Substitutions in a minibinder against a winged helix DNA-binding domain-containing protein

Target, a winged helix DNA-binding domain-containing protein from Pseudomonadota (possibly a single domain): MSDTPNLSADDINDLIHGRVRLAAMAYIAGAGDADFTAIKKAVNTSDGNMSVHLRKLEDAGYLAVTKGYNERKPQTIYALTDAGRAAWHEYLEKMRQLLVET

Starting minibinder, 65 residues: SPLMKRILKIFAEAFDIIINETDFKRFDELVDELIEAMAELTDEERDEDIDFLAFALRIIRAGRQ

Co-folded model of the target and the binder:
């Protein structure tokens, strides 16, 4: 048997199992909520790429988005929805199971 | 390899801590241990999936700080 886990198993959530989207979900889950700039800095990607992937997570129902202003500057704040938290925990549990079975 | 088994056990324990939201001091220590263990891997032992998981754990830690 291979020493490494098979992370491409059929039941892994492909929306979360992408480098940028996984990093965004991971950061937001740890932070509770976070603005766009904090997430982008943590993920280390361009504005456009970050925006595209956050939109995909929002469209899937995983992120709640609040748009407003901080000191007259536009600010967008992201938090996990109940569905997003459930999907995140399911993803982590599947990863843990795959690591134990190897 | 014994090194890869150590790395996989670190991942499993770290994910368990995240899922159960328990011992975050231990989680921080595990991420440090992971970084050290990953640095010992040979080029033949390197794996994109292992690198991906290590990246994920570092981002999780960053979000909690």
């Amino acid at each position: 048997m291979s020493d490494t886990p098979n992370l491409s198993a059929d039941d892994i959530n492909d929306l979360i199992h992408g480098r940028v989207r996984l990093a965004a979900m991971a950061y937001i889950a740890g932070a509770g909520d976070a603005d766009f700039t904090a997430i982008k800095k943590a993920v280390n990607t361009s504005d456009g790429n970050m925006s595209v992937h956050l939109r995909k997570l929002e469209d899937a129902g995983y992120l709640a988005v609040t748009k407003g202003y901080n000191e007259r500057k536009p600010q967008t704040i992201y938090a996990l929805t109940d569905a997003g938290r459930a999907a995140w925990h399911e993803y982590l549990e599947k990863m843990r199971q795959l690591l134990v079975e190897t | 390899s014994p090194l890869m088994k150590r790395i996989l056990k670190i991942f499993a324990e770290a994910f368990d801590i995240i899922i159960n939201e328990t011992d975050f001091k231990r989680f921080d220590e595990l991420v440090d241990e992971l970084i050290e263990a990953m640095a010992e891997l040979t080029d033949e032992e390197r794996d994109e999936d292992i690198d991906f998981l290590a990246f994920a754990l570092r981002i999780i830690r960053a979000g909690r700080q």

The site was largely helical. Binder helix 1 lay against the target helix bearing Leu92, Met95, Arg96 and Leu99, while binder helix 3 ran along target residues His17 to Ala31. Both also reached the target's N-terminal segment. All structures and binding outcomes here were predicted from modeled interfaces, not measured. Each trial altered the reference, meaning the best design up to that point.

1. I60F replaced binder Ile60 in helix 3, which touched target Ala26 and Trp88. Predicted binding was much stronger, and the variant became the reference. Phe60 kept those partners and added target Ala29 and Gly30, while binder Ile18 gained contact with Trp88. The small alanine and glycine residues probably left room for a longer side chain.

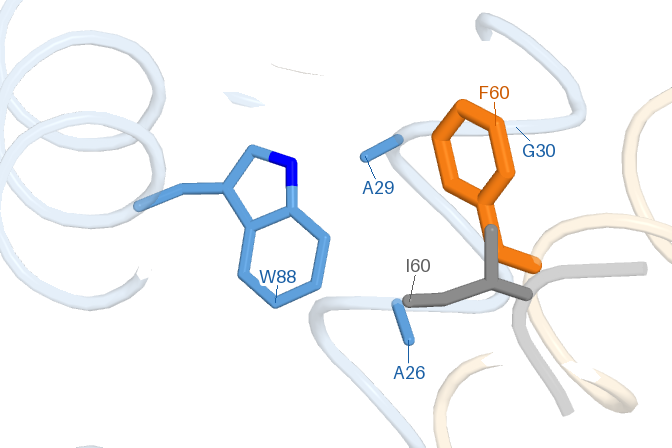
I60F, with the old side chain in gray, the new one in orange and target Ala26, Ala29, Gly30 and Trp88 in blue. The close-ups each come from a single predicted structure, whose polar contacts are dashed; the text follows the consensus of the predictions, so the two can differ.

2. F55L+F60M changed binder Phe55, which lay against target Arg19 and Ala23, and Phe60, which covered target Ala26, Ala29, Gly30 and Trp88. The pair was computed to be neutral and was not kept. Leu55 had no persistent contact, while Met60 retained all but Trp88. Flexible, nonpolar methionine could apparently stand in for the ring, although neither substitution was tested alone.

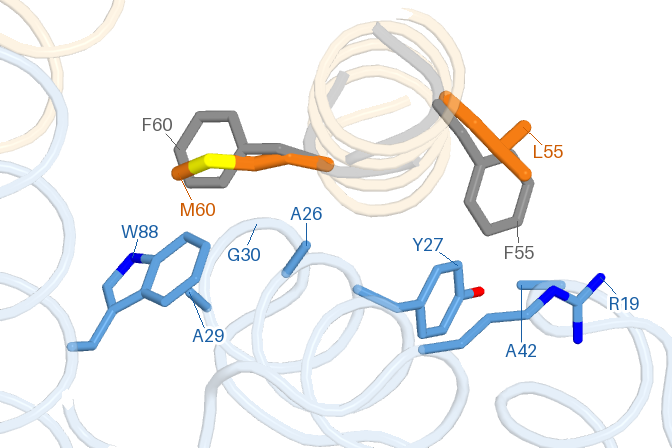
F55L+F60M, with target residues including Arg19, Ala26, Ala29, Gly30 and Trp88.

3. D16E lengthened binder Asp16 in helix 1, which only grazed target Arg96. Predicted binding was essentially unchanged, and the reference stood. Glu16 was just as marginal, suggesting that extra reach did not secure a charge pair.

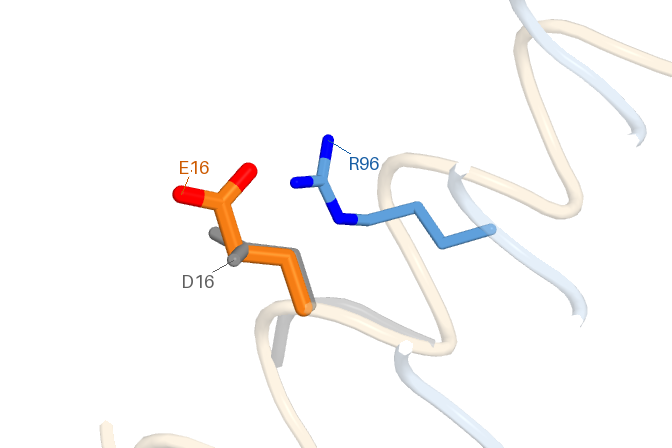
D16E beside target Arg96.

4. E21R+F60I reversed the charge of binder loop residue Glu21, which brushed target Arg85 and His89, and removed the ring from the target patch around Ala26. The combination was computed to be highly unfavorable and was discarded. Arg21 found no lasting partner, Ile60 fell short of target Ala29 and Gly30, and binder Ile18 lost target Trp88. Undoing trial 1 was the likely cause, though arginine near target Arg85 may have contributed.

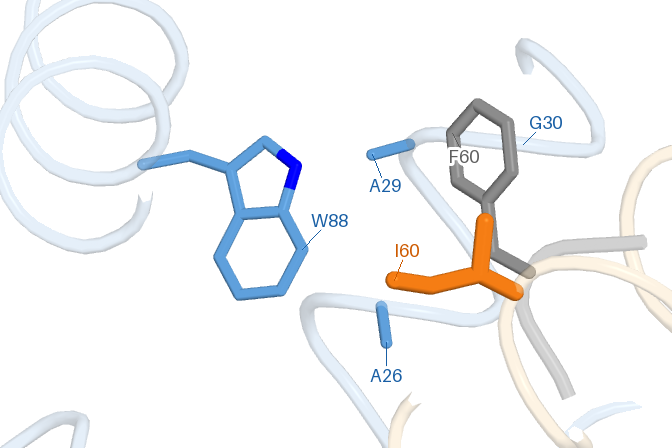
F60I with target Ala26, Ala29, Gly30 and Trp88.

5. I18S placed serine at binder Ile18 in helix 1, which rested on target Trp88 and Leu92. Predicted binding was weaker, so isoleucine stayed. Ser18 only skimmed Leu92, and the small polar side chain probably left this hydrophobic surface poorly covered.

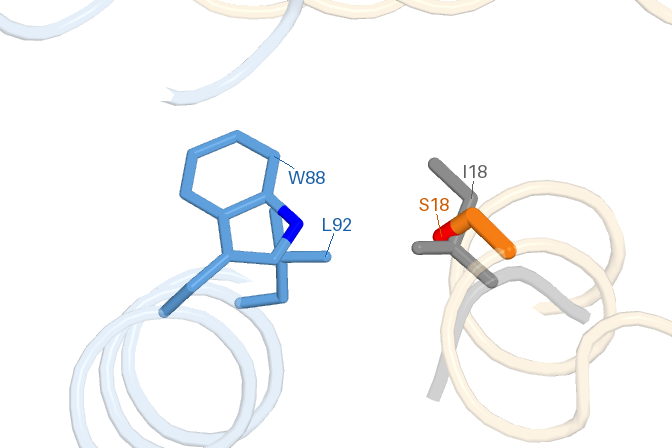
I18S with target Trp88 and Leu92.

6. F15I+F52E replaced binder Phe15 in helix 1, against target Leu92, Met95, Arg96 and Leu99, and Phe52 in helix 3, against target Gly18, Arg19 and Leu22. Predicted binding stayed level, and neither was retained. Ile15 held Leu92 and Arg96, while Glu52 made only glancing contact with Leu22 and Met95. New packing of binder Leu8 and Leu53 on target Leu99 may have offset the losses.

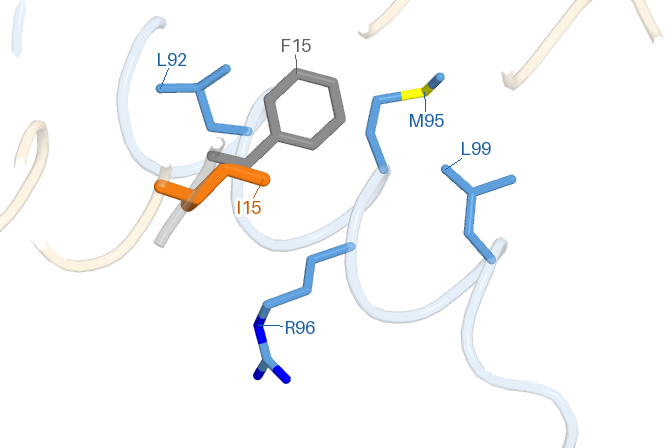
F15I with target Leu92, Met95, Arg96 and Leu99.

7. F15E put an acid in place of the same binder Phe15, on the target helix from Leu92 to Leu99. It was computed to be neutral, leaving the reference unchanged. The binder shifted, with Glu15 touching Leu92 and forming a salt bridge to target Arg96. That charge pair may have compensated for lost nonpolar packing.

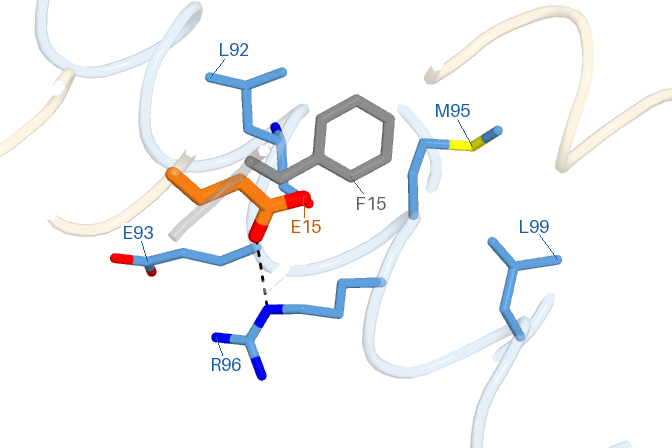
F15E with target Leu92, Glu93, Met95, Arg96 and Leu99.

8. L8K+F55E altered binder Leu8 in helix 1, which scarcely reached target Leu99 and Thr102, and Phe55, which contacted target Arg19 and Ala23. The pair was computed to be favorable, and both entered the reference. Lys8 lay along Leu99 and hydrogen-bonded to Thr102, including its backbone, while Glu55 formed a salt bridge with Arg19. Both plausibly suited their polar neighbors better, but their contributions were not separated.

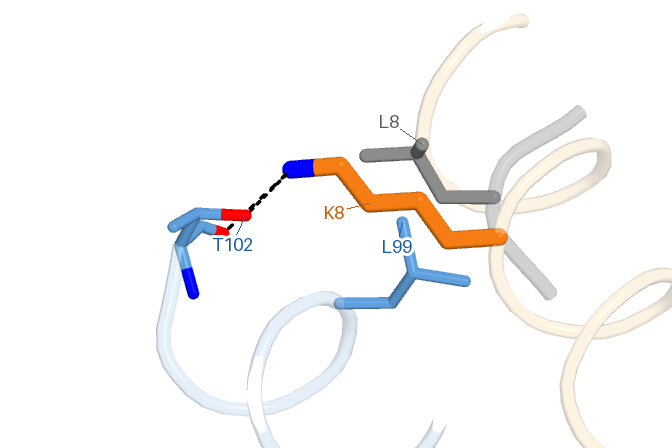
L8K with target Leu99 and Thr102.

9. F60Q introduced an amide at binder Phe60, which still spanned target Ala26, Ala29, Gly30 and Trp88. Predicted binding was similar, and phenylalanine remained. Gln60 touched only Ala26, so the ring's wider contacts could not fully explain trial 1. Phenylalanine, methionine and glutamine are all longer than isoleucine and lack its β-branch, so shape may have mattered more than aromaticity.

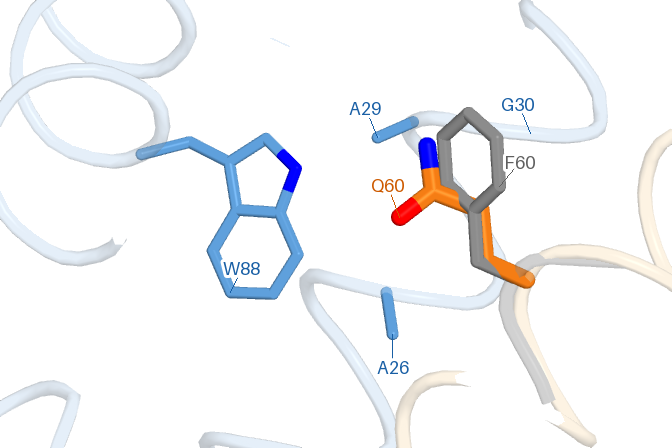
F60Q with target Ala26, Ala29, Gly30 and Trp88.

10. D16E was repeated in the updated reference, where binder Asp16 still brushed target Arg96. It was again computed to be neutral and was left out. Glu16 held no stable contact, consistent with a peripheral position.

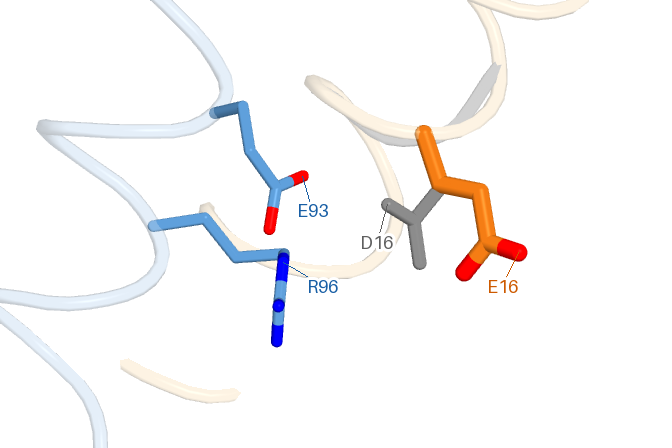
D16E with target Glu93 and Arg96.

11. D49F put an aromatic ring at binder Asp49, early in helix 3, which touched target Leu7. Predicted binding was much weaker, and the substitution was rejected. The binder could not be placed reliably on the target, so no contacts were available to explain the result. Crowding near the target's N-terminal segment was one possibility.

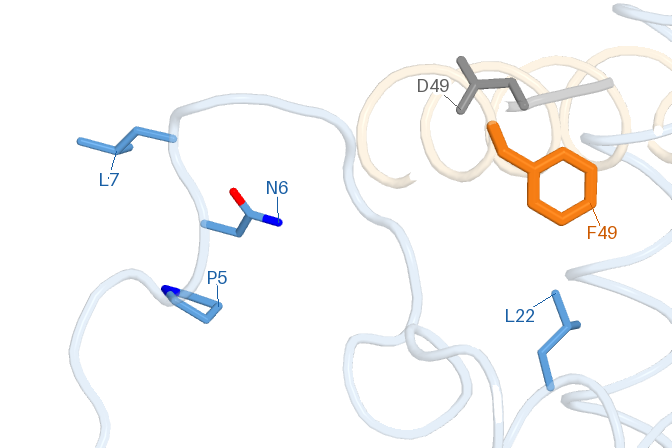
D49F with target Pro5, Asn6, Leu7 and Leu22.

12. A12R enlarged binder Ala12 in helix 1, which sat against target Arg96. There was no appreciable change in predicted binding, and alanine stayed. Arg12 kept that contact and reached target Val100, but the nearness of like charges may have canceled any benefit.

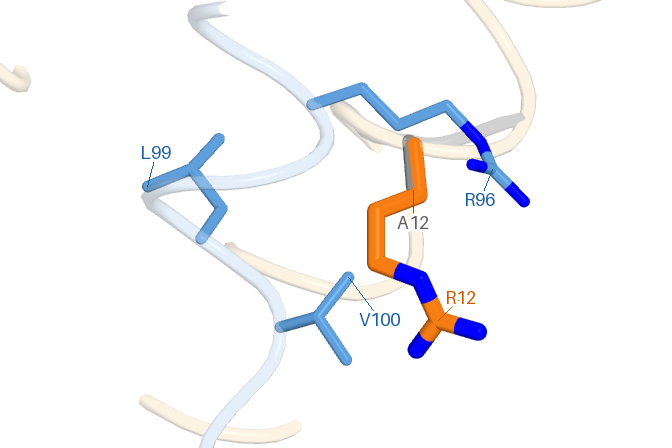
A12R with target Arg96, Leu99 and Val100.

13. F52N exchanged binder Phe52, then contacting target His17, Gly18, Arg19 and Leu22, for a small amide. Predicted binding was stronger, and this variant became the reference. Asn52 touched only Arg19. Binder Asp49, Glu55 and Ile59 gained packing against target His17, Arg19 and Ala42, respectively, although binder Phe60 lost target Trp88 and binder Glu21 lost a salt bridge to target Arg85. A compact, uncharged residue may have let helix 3 settle better, whereas glutamate, tried only alongside F15I, had brought no net gain.

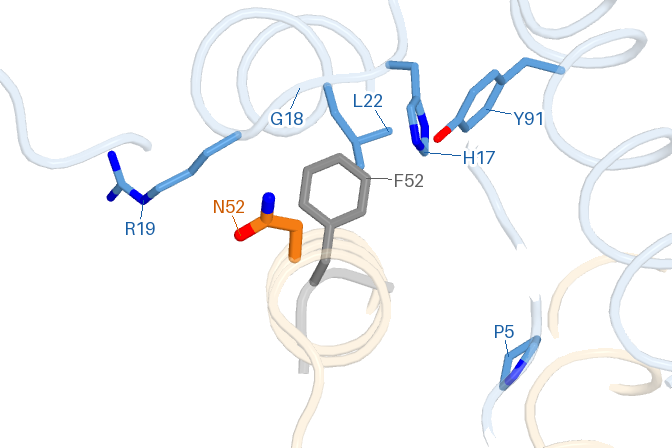
F52N with target residues including His17, Gly18, Arg19 and Leu22.

14. I19V shortened binder Ile19 in helix 1, which met target His89, Leu92 and Glu93. The substitution was computed to be neutral and was not adopted. Val19 kept His89 and Leu92, suggesting that the Glu93 contact added little.

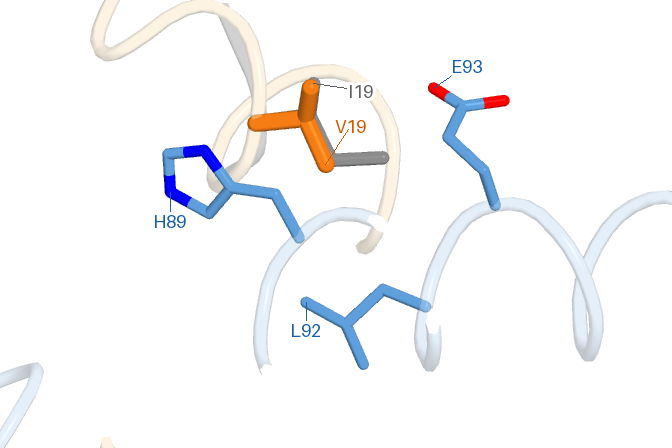
I19V with target His89, Leu92 and Glu93.

15. D49A removed the carboxylate of binder Asp49, now against target His17. Predicted binding held steady, and aspartate was retained. Ala49 hardly reached His17. The charge thus seemed dispensable, pointing to bulk as the likelier problem in trial 11.

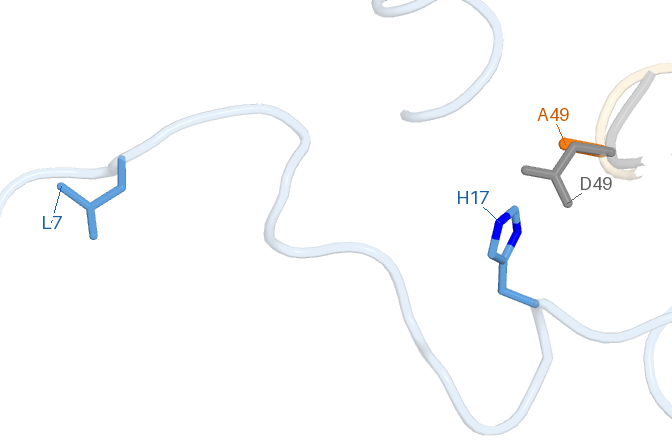
D49A with target Leu7 and His17.

16. D28N neutralized binder Asp28 in helix 2, which had no regular target partner. Predicted binding was about the same, and the reference stood. Asn28 likewise made no lasting contact, presumably because it lay away from the site.

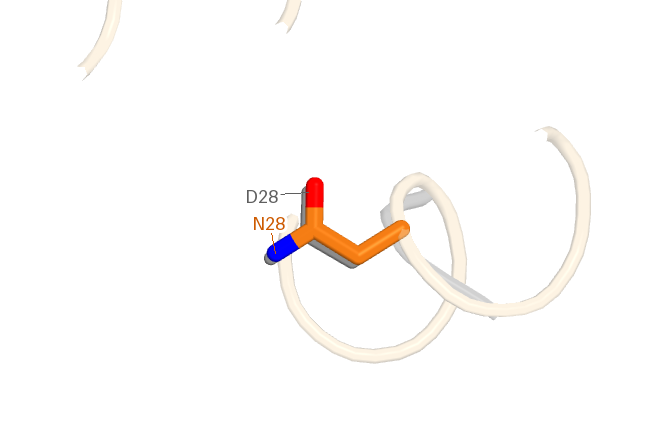
D28N, with no target residue near enough to be drawn.

17. F11I replaced binder Phe11 in helix 1, which leaned on target Leu99. It was computed to be neither favorable nor unfavorable and was not carried forward. Ile11 preserved the contact, so an aliphatic side chain appeared sufficient.

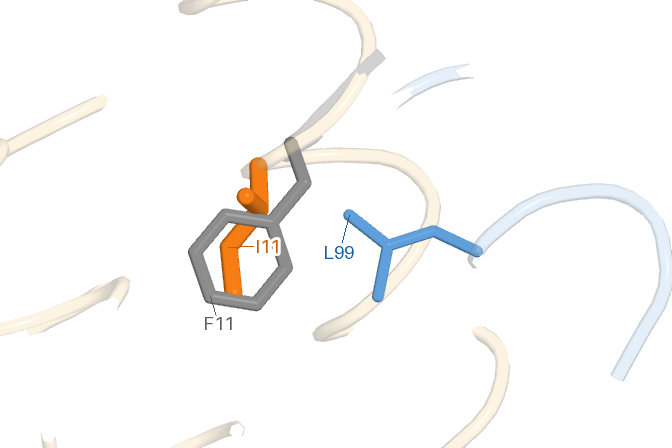
F11I beside target Leu99.

The best design overall was that of trial 13, carrying L8K+F52N+F55E+I60F. Its predicted binding was much stronger than that of the start, and its interface was modeled with confidence.

Final sequence: SPLMKRIKKIFAEAFDIIINETDFKRFDELVDELIEAMAELTDEERDEDIDNLAEALRIFRAGRQ

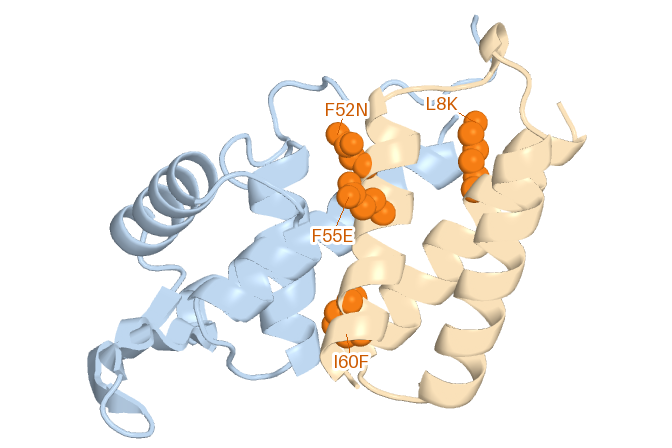
The final complex, with the target in pale blue, the binder in pale orange and side chains that differ from the start as orange spheres.

On binder helix 3, the predictions favored a long side chain without a β-branch at position 60, over target Ala26. Phenylalanine gave the largest gain, and glutamine or methionine (the latter in a pair) was comparable. They also favored a small amide at position 52 and, as a pair, an acid at 55 facing target Arg19 with a lysine at helix 1 position 8 reaching target Thr102. Binder Ala56 and Ile59 covered target Leu22, Ala23 and Tyr27 but were never varied.

On binder helix 1, the predictions favored a sizable hydrophobic residue at position 18 against target Leu92, while positions 11, 12, 15, 16 and 19 tolerated the alternatives tried. The binder choices they disfavored were isoleucine at 60, a small polar residue at 18 and a bulky ring at 49.